A binder to this site on a TIGR02444 family protein from unclassified Nitrospirota faces a mixed chemical surface. Nonpolar side chains lie among charged ones, and covering the former risks stripping water from the latter. All structures and binding effects described here are inferred by computation, not measured.

Target sequence: MPRLSPADAAQNLYAIISHALSGAALEDYGLSVSPAQGDQILRELLSLCLFWAWSALDAGLADKNRDRVWAMLSQRVGDAWAPDLGLPLQDLESYTAELSQRRRLYESLAREGGNPLAIATEAAGFMEAESIIGPEDRLKLLALMVDLVPVDELGAAVEELEIID

Starting minibinder, 77 residues: RRRRGRFGFFLNDPGRRIKRLFRRAIRLIPEIEDPVLKEEMRKQFEELIKQYPDMSDEEFEEALEKFVEYLEEILRQ

The two are predicted to dock like this:
Amino acid sequence: MPRLSPADAAQNLYAIISHALSGAALEDYGLSVSPAQGDQILRELLSLCLFWAWSALDAGLADKNRDRVWAMLSQRVGDAWAPDLGLPLQDLESYTAELSQRRRLYESLAREGGNPLAIATEAAGFMEAESIIGPEDRLKLLALMVDLVPVDELGAAVEELEIID
Amino acid sequence: RRRRGRFGFFLNDPGRRIKRLFRRAIRLIPEIEDPVLKEEMRKQFEELIKQYPDMSDEEFEEALEKFVEYLEEILRQ
């Protein structure tokens, strides 16, 4: 059972997410999108991954330690925004509110009994409804999400976790 | 409060088989040459997915299996 500081736990979760997102080769899934659409898709994938990290933390840790790790993970995402994730720095300021909105959406779906496939399906539907993707890309994006979003790995990472100061 | 059962879904049946069938359908639909039939199958697949919350996992697995078998039949011409 790894005994980690909140910062180290957050880094481990971020590494899982970063690795998963590095495998999101949109062209391999037949997604031929503009650079701006690619950035929007990457942000939505990141938010879905962060929801699952939150969900794992919420299930596995007492509220105080959950919140401590989540704060450090959020900070790490901010630090990595441009250099690792390649996202436009000007978009970071609005991302906190966007992530909160997405987390509430996915939490509501999970509360209704949603499993990882159901939540991915709603995420793809949301992206189509917001015109991030066209209808012809919905199933392609869903395939990508089912393959790449590391639900089970995030769960396993938190299940073994004990937080220390 | 803890949320159980969501993690490990794809590691055990029926979730593991559902994932395989789901991926199979996604790969087969683009192989349909007739664009009208392809669009109809895509629409039917999306409708099946939307019905999942009203089904047990086992019921969904069975429905998905039948849909994949139908796609495979279409592609055998």

Each step mutates the baseline, the best design so far. Target residues are identified as such; all others belong to the binder.

## Step 1: R1M/F9L/L11P/F60L

Between the baseline and the R1M/F9L/L11P/F60L variant, the better predicted binder is the baseline, by far. Originally, Arg1 forms a salt bridge with target Asp58, Phe9 rests on target Asn115 and Pro116, and Leu11 meets target Asp152; Phe60 has no stable contact. The variant cannot be placed reliably, leaving the cause unresolved.

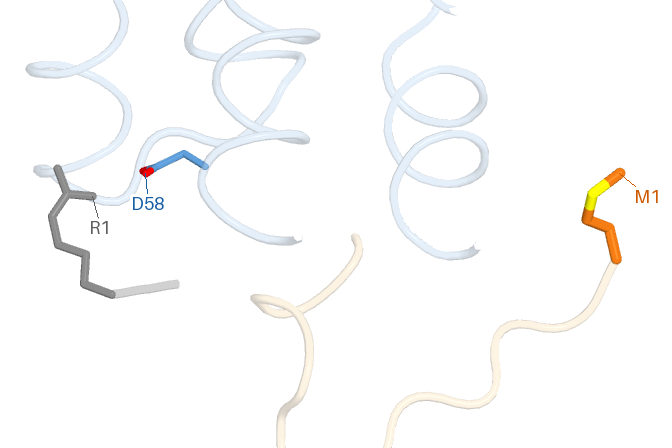
R1M near target Asp58, overlaid on the earlier pose, with the old side chain gray, the new one orange and the target blue. Only one of the repeated predictions is pictured each time, with dashes for its possible hydrogen bonds; the discussion ignores those that don't recur across predictions.

## Step 2: F9Y/L11M/K19Q/F45Y

Here F9Y/L11M/K19Q/F45Y is examined. Predicted binding is greatly diminished. Besides Phe9 and Leu11, it replaces Lys19 and Phe45, which lie against target Val146 and Leu139, respectively. No dependable binding geometry emerges, so no single mutation can be blamed.

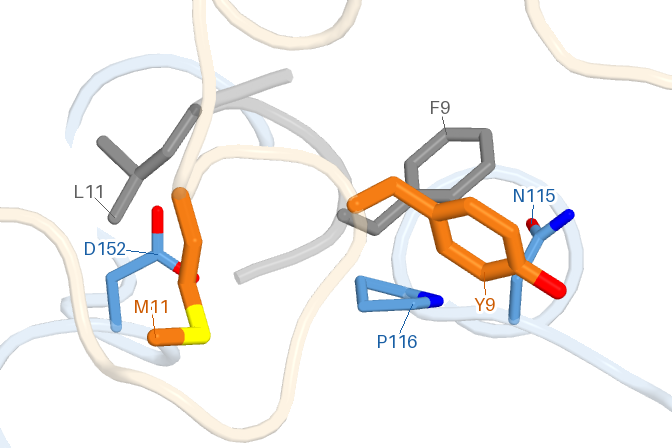
F9Y and L11M with target Asn115, Pro116 and Asp152.

## Step 3: R1S/K50R

Judged against the baseline, R1S/K50R confers essentially no change in predicted binding and is not kept. Ser1 gives up the salt bridge to target Asp58, suggesting that this pairing is dispensable. Neither Lys50 nor Arg50 engages the target consistently.

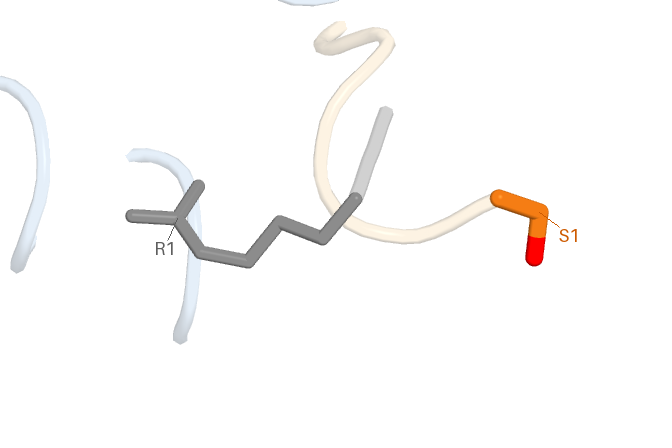
R1S, with the old binder overlaid on the new pose and no target residue nearby.

## Step 4: R3Q/F7L/R42E/E46T

All told, the R3Q/F7L/R42E/E46T variant is expected to bind much like the baseline, which stands. Phe7 contacts target Trp52, Ser55, Ala56, Val151 and Gly155; Leu7 retains only target Trp52 and Ala56. Glu42 still meets target Leu139, while Gln3 and Thr46 merely graze the surface. A new salt bridge from Arg2 to target Asp58 may offset the lost packing.

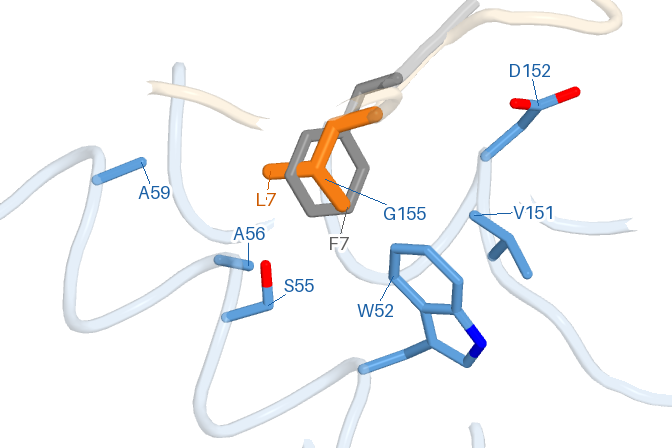
F7L among target residues including Trp52, Ala56 and Val151.

## Step 5: G8E

Of the baseline and the G8E variant, the far better predicted binder is the variant, which becomes the baseline. The backbone hydrogen bond from Gly8 to target Asp152 disappears, and Glu8 approaches the like-charged target Glu159; neither change explains the gain. Restricting a flexible loop might help indirectly, as Phe10 now reaches target Val146 and Phe22 reaches target Ala143.

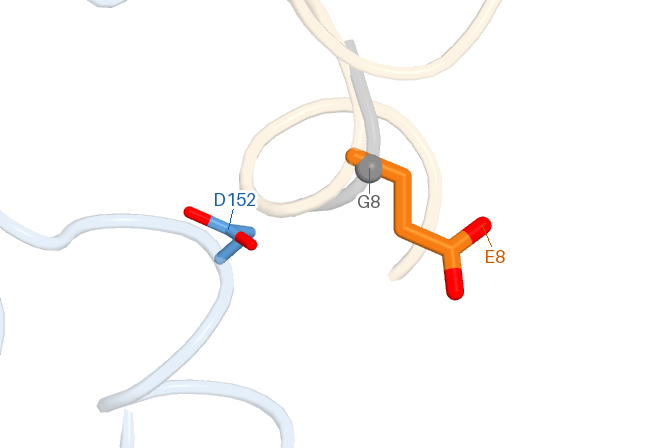
G8E beside target Asp152.

## Step 6: R3F/F7Y/F9L/Q51R

This step examines R3F/F7Y/F9L/Q51R. Modelled binding is sharply diminished. The binder shifts, Tyr7 keeps only target Trp52, and Leu9 loses the loop's hold on target Asn115 and Pro116. Phe3 and Arg51 make little or no contact. The tyrosine hydroxyl may suit this largely nonpolar patch poorly, although its effect is not isolated.

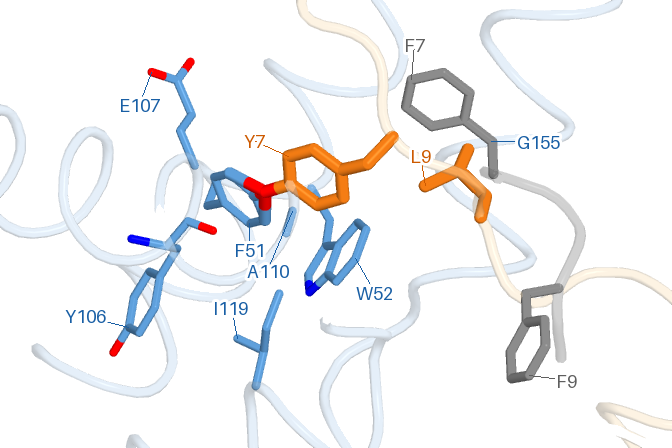
F7Y and F9L overlaid in the new pose, with target residues including Trp52, Tyr106 and Ala110.

## Step 7: R4N/F9W

Relative to the baseline, R4N/F9W confers much weaker predicted binding. Position 4 remains peripheral. Trp9 adds target Leu117 to the contacts of Phe9, but neighbouring Phe10 loses target Leu117 and Val146. The larger ring may displace its neighbour.

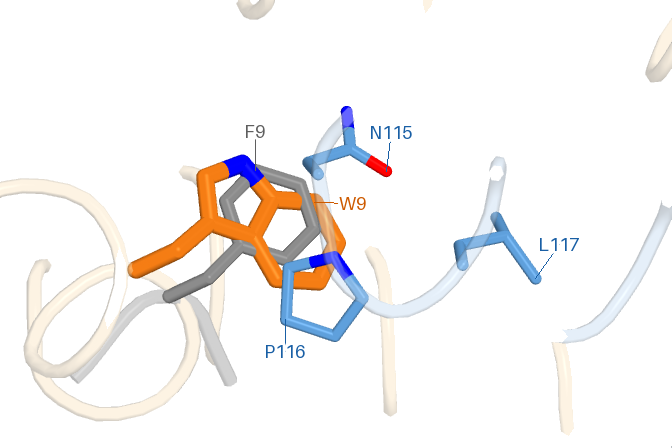
F9W against target Asn115, Pro116 and Leu117.

## Step 8: R3F

Overall, the R3F variant is predicted to bind more weakly. Arg3, in the first helix, only brushes target Ala59, whereas Phe3 lies across target Ala56, Ala59, Gly60, Gly155 and Glu159. These added contacts do not explain the decline.

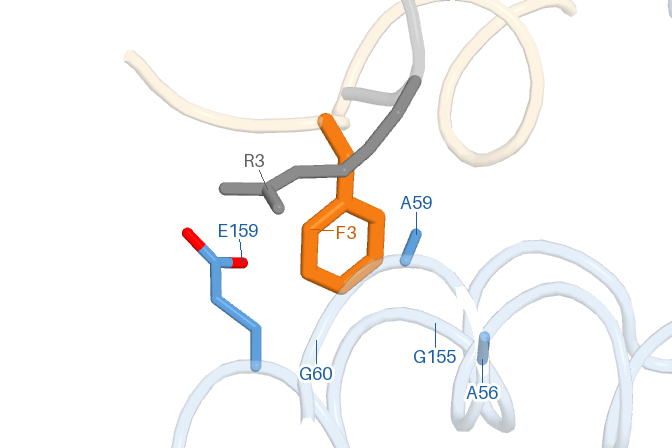
R3F with target Ala56, Ala59, Gly60, Gly155 and Glu159.

## Step 9: R3F/F9L/P30I/P53A

Between the baseline and R3F/F9L/P30I/P53A, the better computed binder is the variant, which is carried forward. Unlike Pro30, Ile30 reaches target Leu139 and Lys140. Leu9 keeps target Pro116, while Phe3 and Ala53 make only glancing contact. Replacing prolines may steady the second and third helices while extending nonpolar packing, but the contributions cannot be separated.

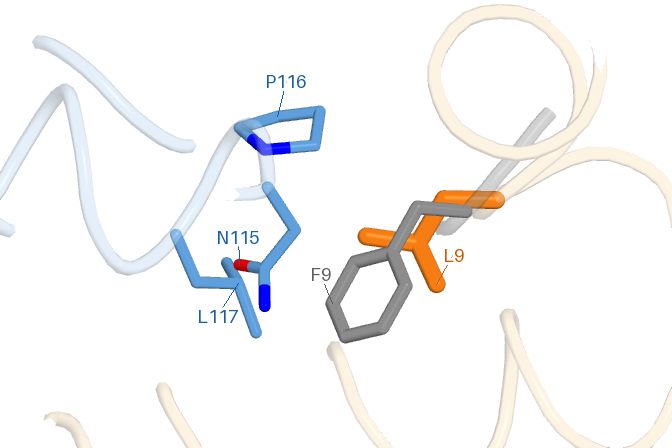
F9L beside target Asn115, Pro116 and Leu117.

## Step 10: L9S/F10I/K19I/R23E

Here L9S/F10I/K19I/R23E is tested. Predicted binding falls steeply. In a shifted pose, Ser9 disengages, Ile10 moves to target Trp52 and Ala110, and Ile19 takes over target Pro116 and Leu117. Glu23 cannot reproduce the salt bridge from Arg23 to target Asp147. Both charge reversal and a less hydrophobic loop plausibly contribute.

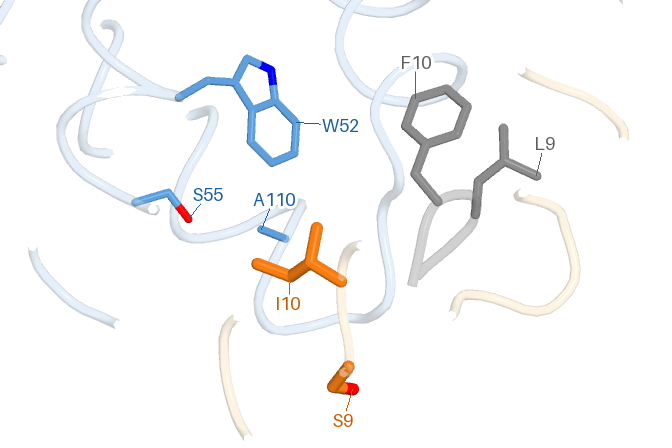
F10I and L9S overlaid in the new pose, with target Trp52, Ser55 and Ala110.

## Step 11: F7V

Judged against the baseline, F7V leaves predicted binding about the same and is not adopted. Val7 loses all the packing that Phe7 makes around target Trp52. The contacts do not account for this tolerance, which suggests that the ring is not essential.

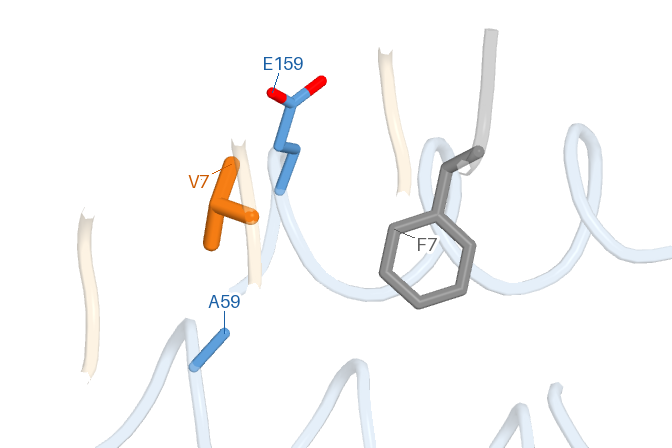
F7V overlaid in the new pose, with target Ala59 and Glu159.

## Step 12: R4L/E8G/F10G/E47D

All told, the R4L/E8G/F10G/E47D variant is expected to bind more strongly, and it becomes the baseline. Where Arg4 hardly engages, Leu4 lies against target Asp152, Gly155 and Ala156. Gly10 trades ring packing for a backbone hydrogen bond to target Asp152; position 47 stays out of contact. Phe3 settles onto target Trp52, Ala56 and Ala59 as Phe7 partly withdraws.

The small target side chains may let a more hydrophobic first helix approach closely. Glycine also returns at position 8, so Glu8 is apparently unnecessary in this setting.

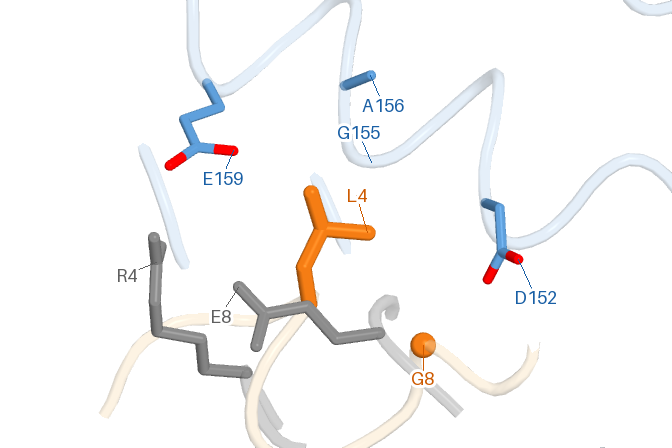
R4L and E8G with target Asp152, Gly155, Ala156 and Glu159.

## Step 13: R23K

Of the baseline and the R23K variant, neither is clearly the better predicted binder, so Arg23 stays. Lys23 preserves the salt bridge to target Asp147 and packing against target Val146. Either long, positive side chain appears adequate.

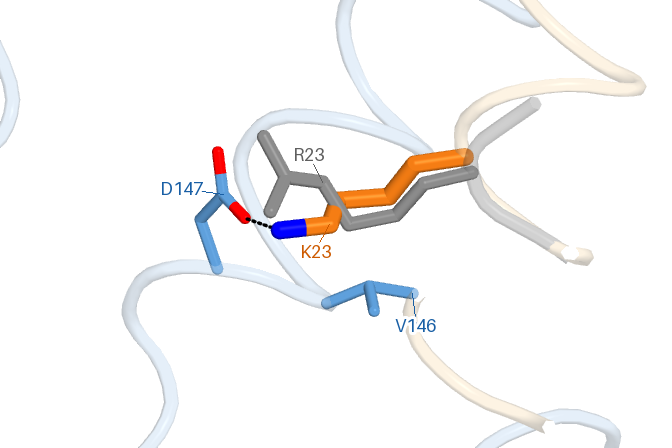
R23K with target Val146 and Asp147.

## Step 14: R6V/F7L/F22Y/K50R

Here R6V/F7L/F22Y/K50R is examined. Computed binding is greatly reduced. Val6 loses the hydrogen bond from Arg6 to the backbone of target Ala110, and Leu7 leaves target Trp52. Tyr22 retains the ring's packing and adds hydrogen bonds to target Leu117 and Thr121, which may not repay the cost of desolvating its hydroxyl. Arg50 pairs with target Glu122 but nears the positive target Arg138.

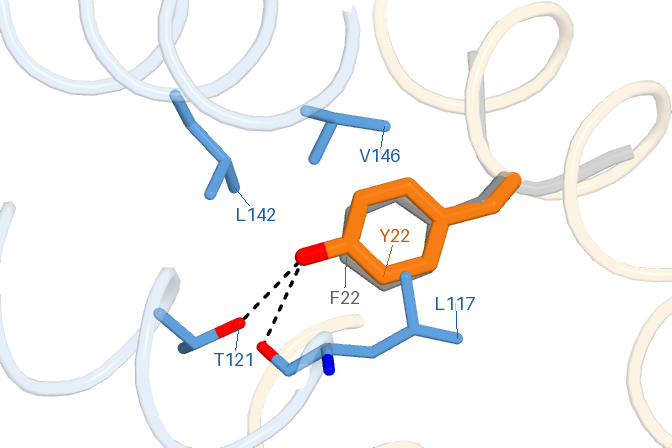
F22Y among target Leu117, Thr121, Leu142 and Val146.

## Step 15: N12T/I49V

Compared with the baseline, N12T/I49V confers improved predicted binding and is retained. Position 12 has no persistent contact before or after, and the smaller Val49 keeps target Ala118 but loses target Thr121. The benefit may be indirect, since Phe7 gains target Asn115 and Leu9 gains target Pro116.

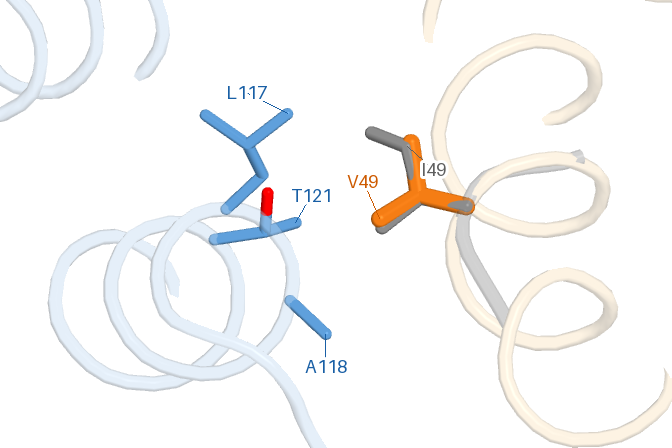
I49V near target Leu117, Ala118 and Thr121.

## Step 16: R1S/L4V/F22H/K50R

Taken together, R1S/L4V/F22H/K50R makes no clear difference to modelled binding, and the baseline stands. Ser1 preserves a backbone hydrogen bond to target Glu159, and Val4 keeps target Gly155. His22 holds target Leu117 and Leu142 but loses target Val146, while Arg50 again meets both attractive and repulsive charges. The surviving contacts may suffice.

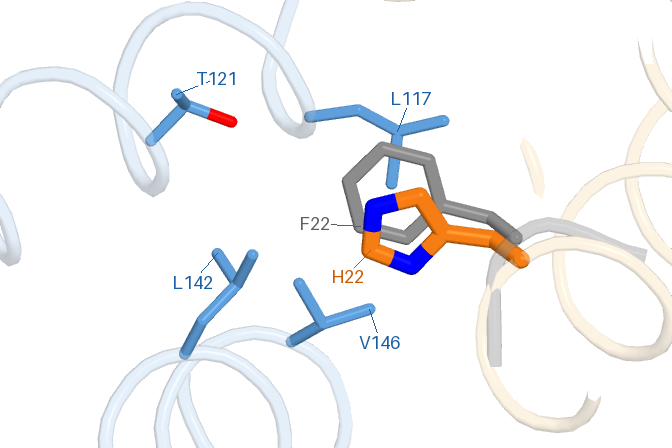
F22H among target Leu117, Thr121, Leu142 and Val146.

## Step 17: L9S

Between the baseline and the L9S variant, the better predicted binder is the baseline. Leu9 covers target Pro116 and Leu117, and its backbone hydrogen-bonds to target Asp152. Ser9 sustains none of this, and first-helix contacts also rearrange. A small polar side chain probably cannot anchor the loop on this nonpolar patch.

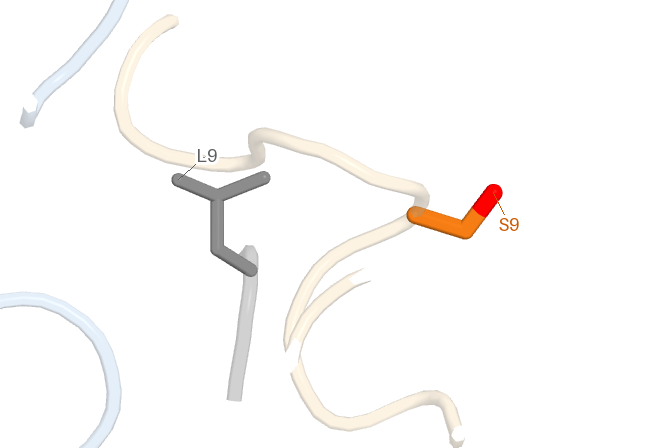
L9S, with the old binder overlaid on the new pose and no target residue within reach.

## Final design and site preferences

The best design comes from step 15 and is predicted to bind far better than the start, with a confidently modelled interface. It carries R3F/R4L/F9L/F10G/N12T/P30I/E47D/I49V/P53A.

Final sequence: RRFLGRFGLGLTDPGRRIKRLFRRAIRLIIEIEDPVLKEEMRKQFEDLVKQYADMSDEEFEEALEKFVEYLEEILRQ

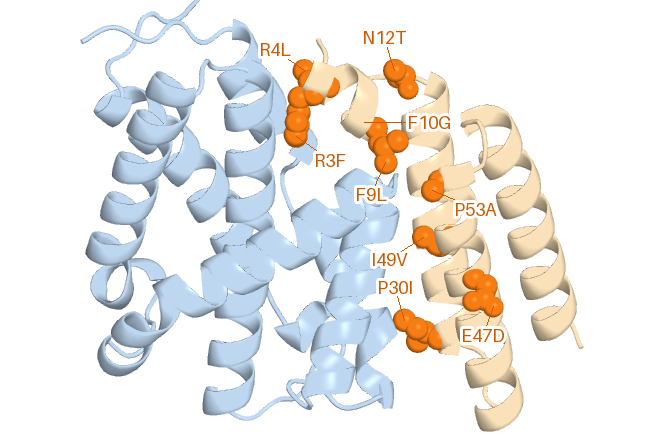
The final complex, with the target pale blue, the binder pale orange and side chains that differ from the start as orange spheres.

The predictions favor a hydrophobic first helix, with Phe3 and Leu4 covering the target surface around Trp52, Ala56 and Gly155. This preference depends on context, since R3F alone is unfavorable, and position 7 can tolerate smaller nonpolar residues. In the loop, they favor Leu9 against target Pro116 and Leu117, with the backbone of positions 9 and 10 bonding to target Asp152.

On the second helix, the favored design sets nonpolar Phe22, Ile26, Ile29 and Ile30 along target Leu117, Leu139, Leu142 and Val146, with arginine or lysine at position 23 opposite target Asp147. The third helix adds Val49 against target Ala118 and a salt bridge from Glu46 to target Arg138.

The predictions disfavor serine at position 9. Tryptophan there, tyrosine at 7 or 22, and glutamate at 23 also warrant caution, although each is seen only alongside other mutations.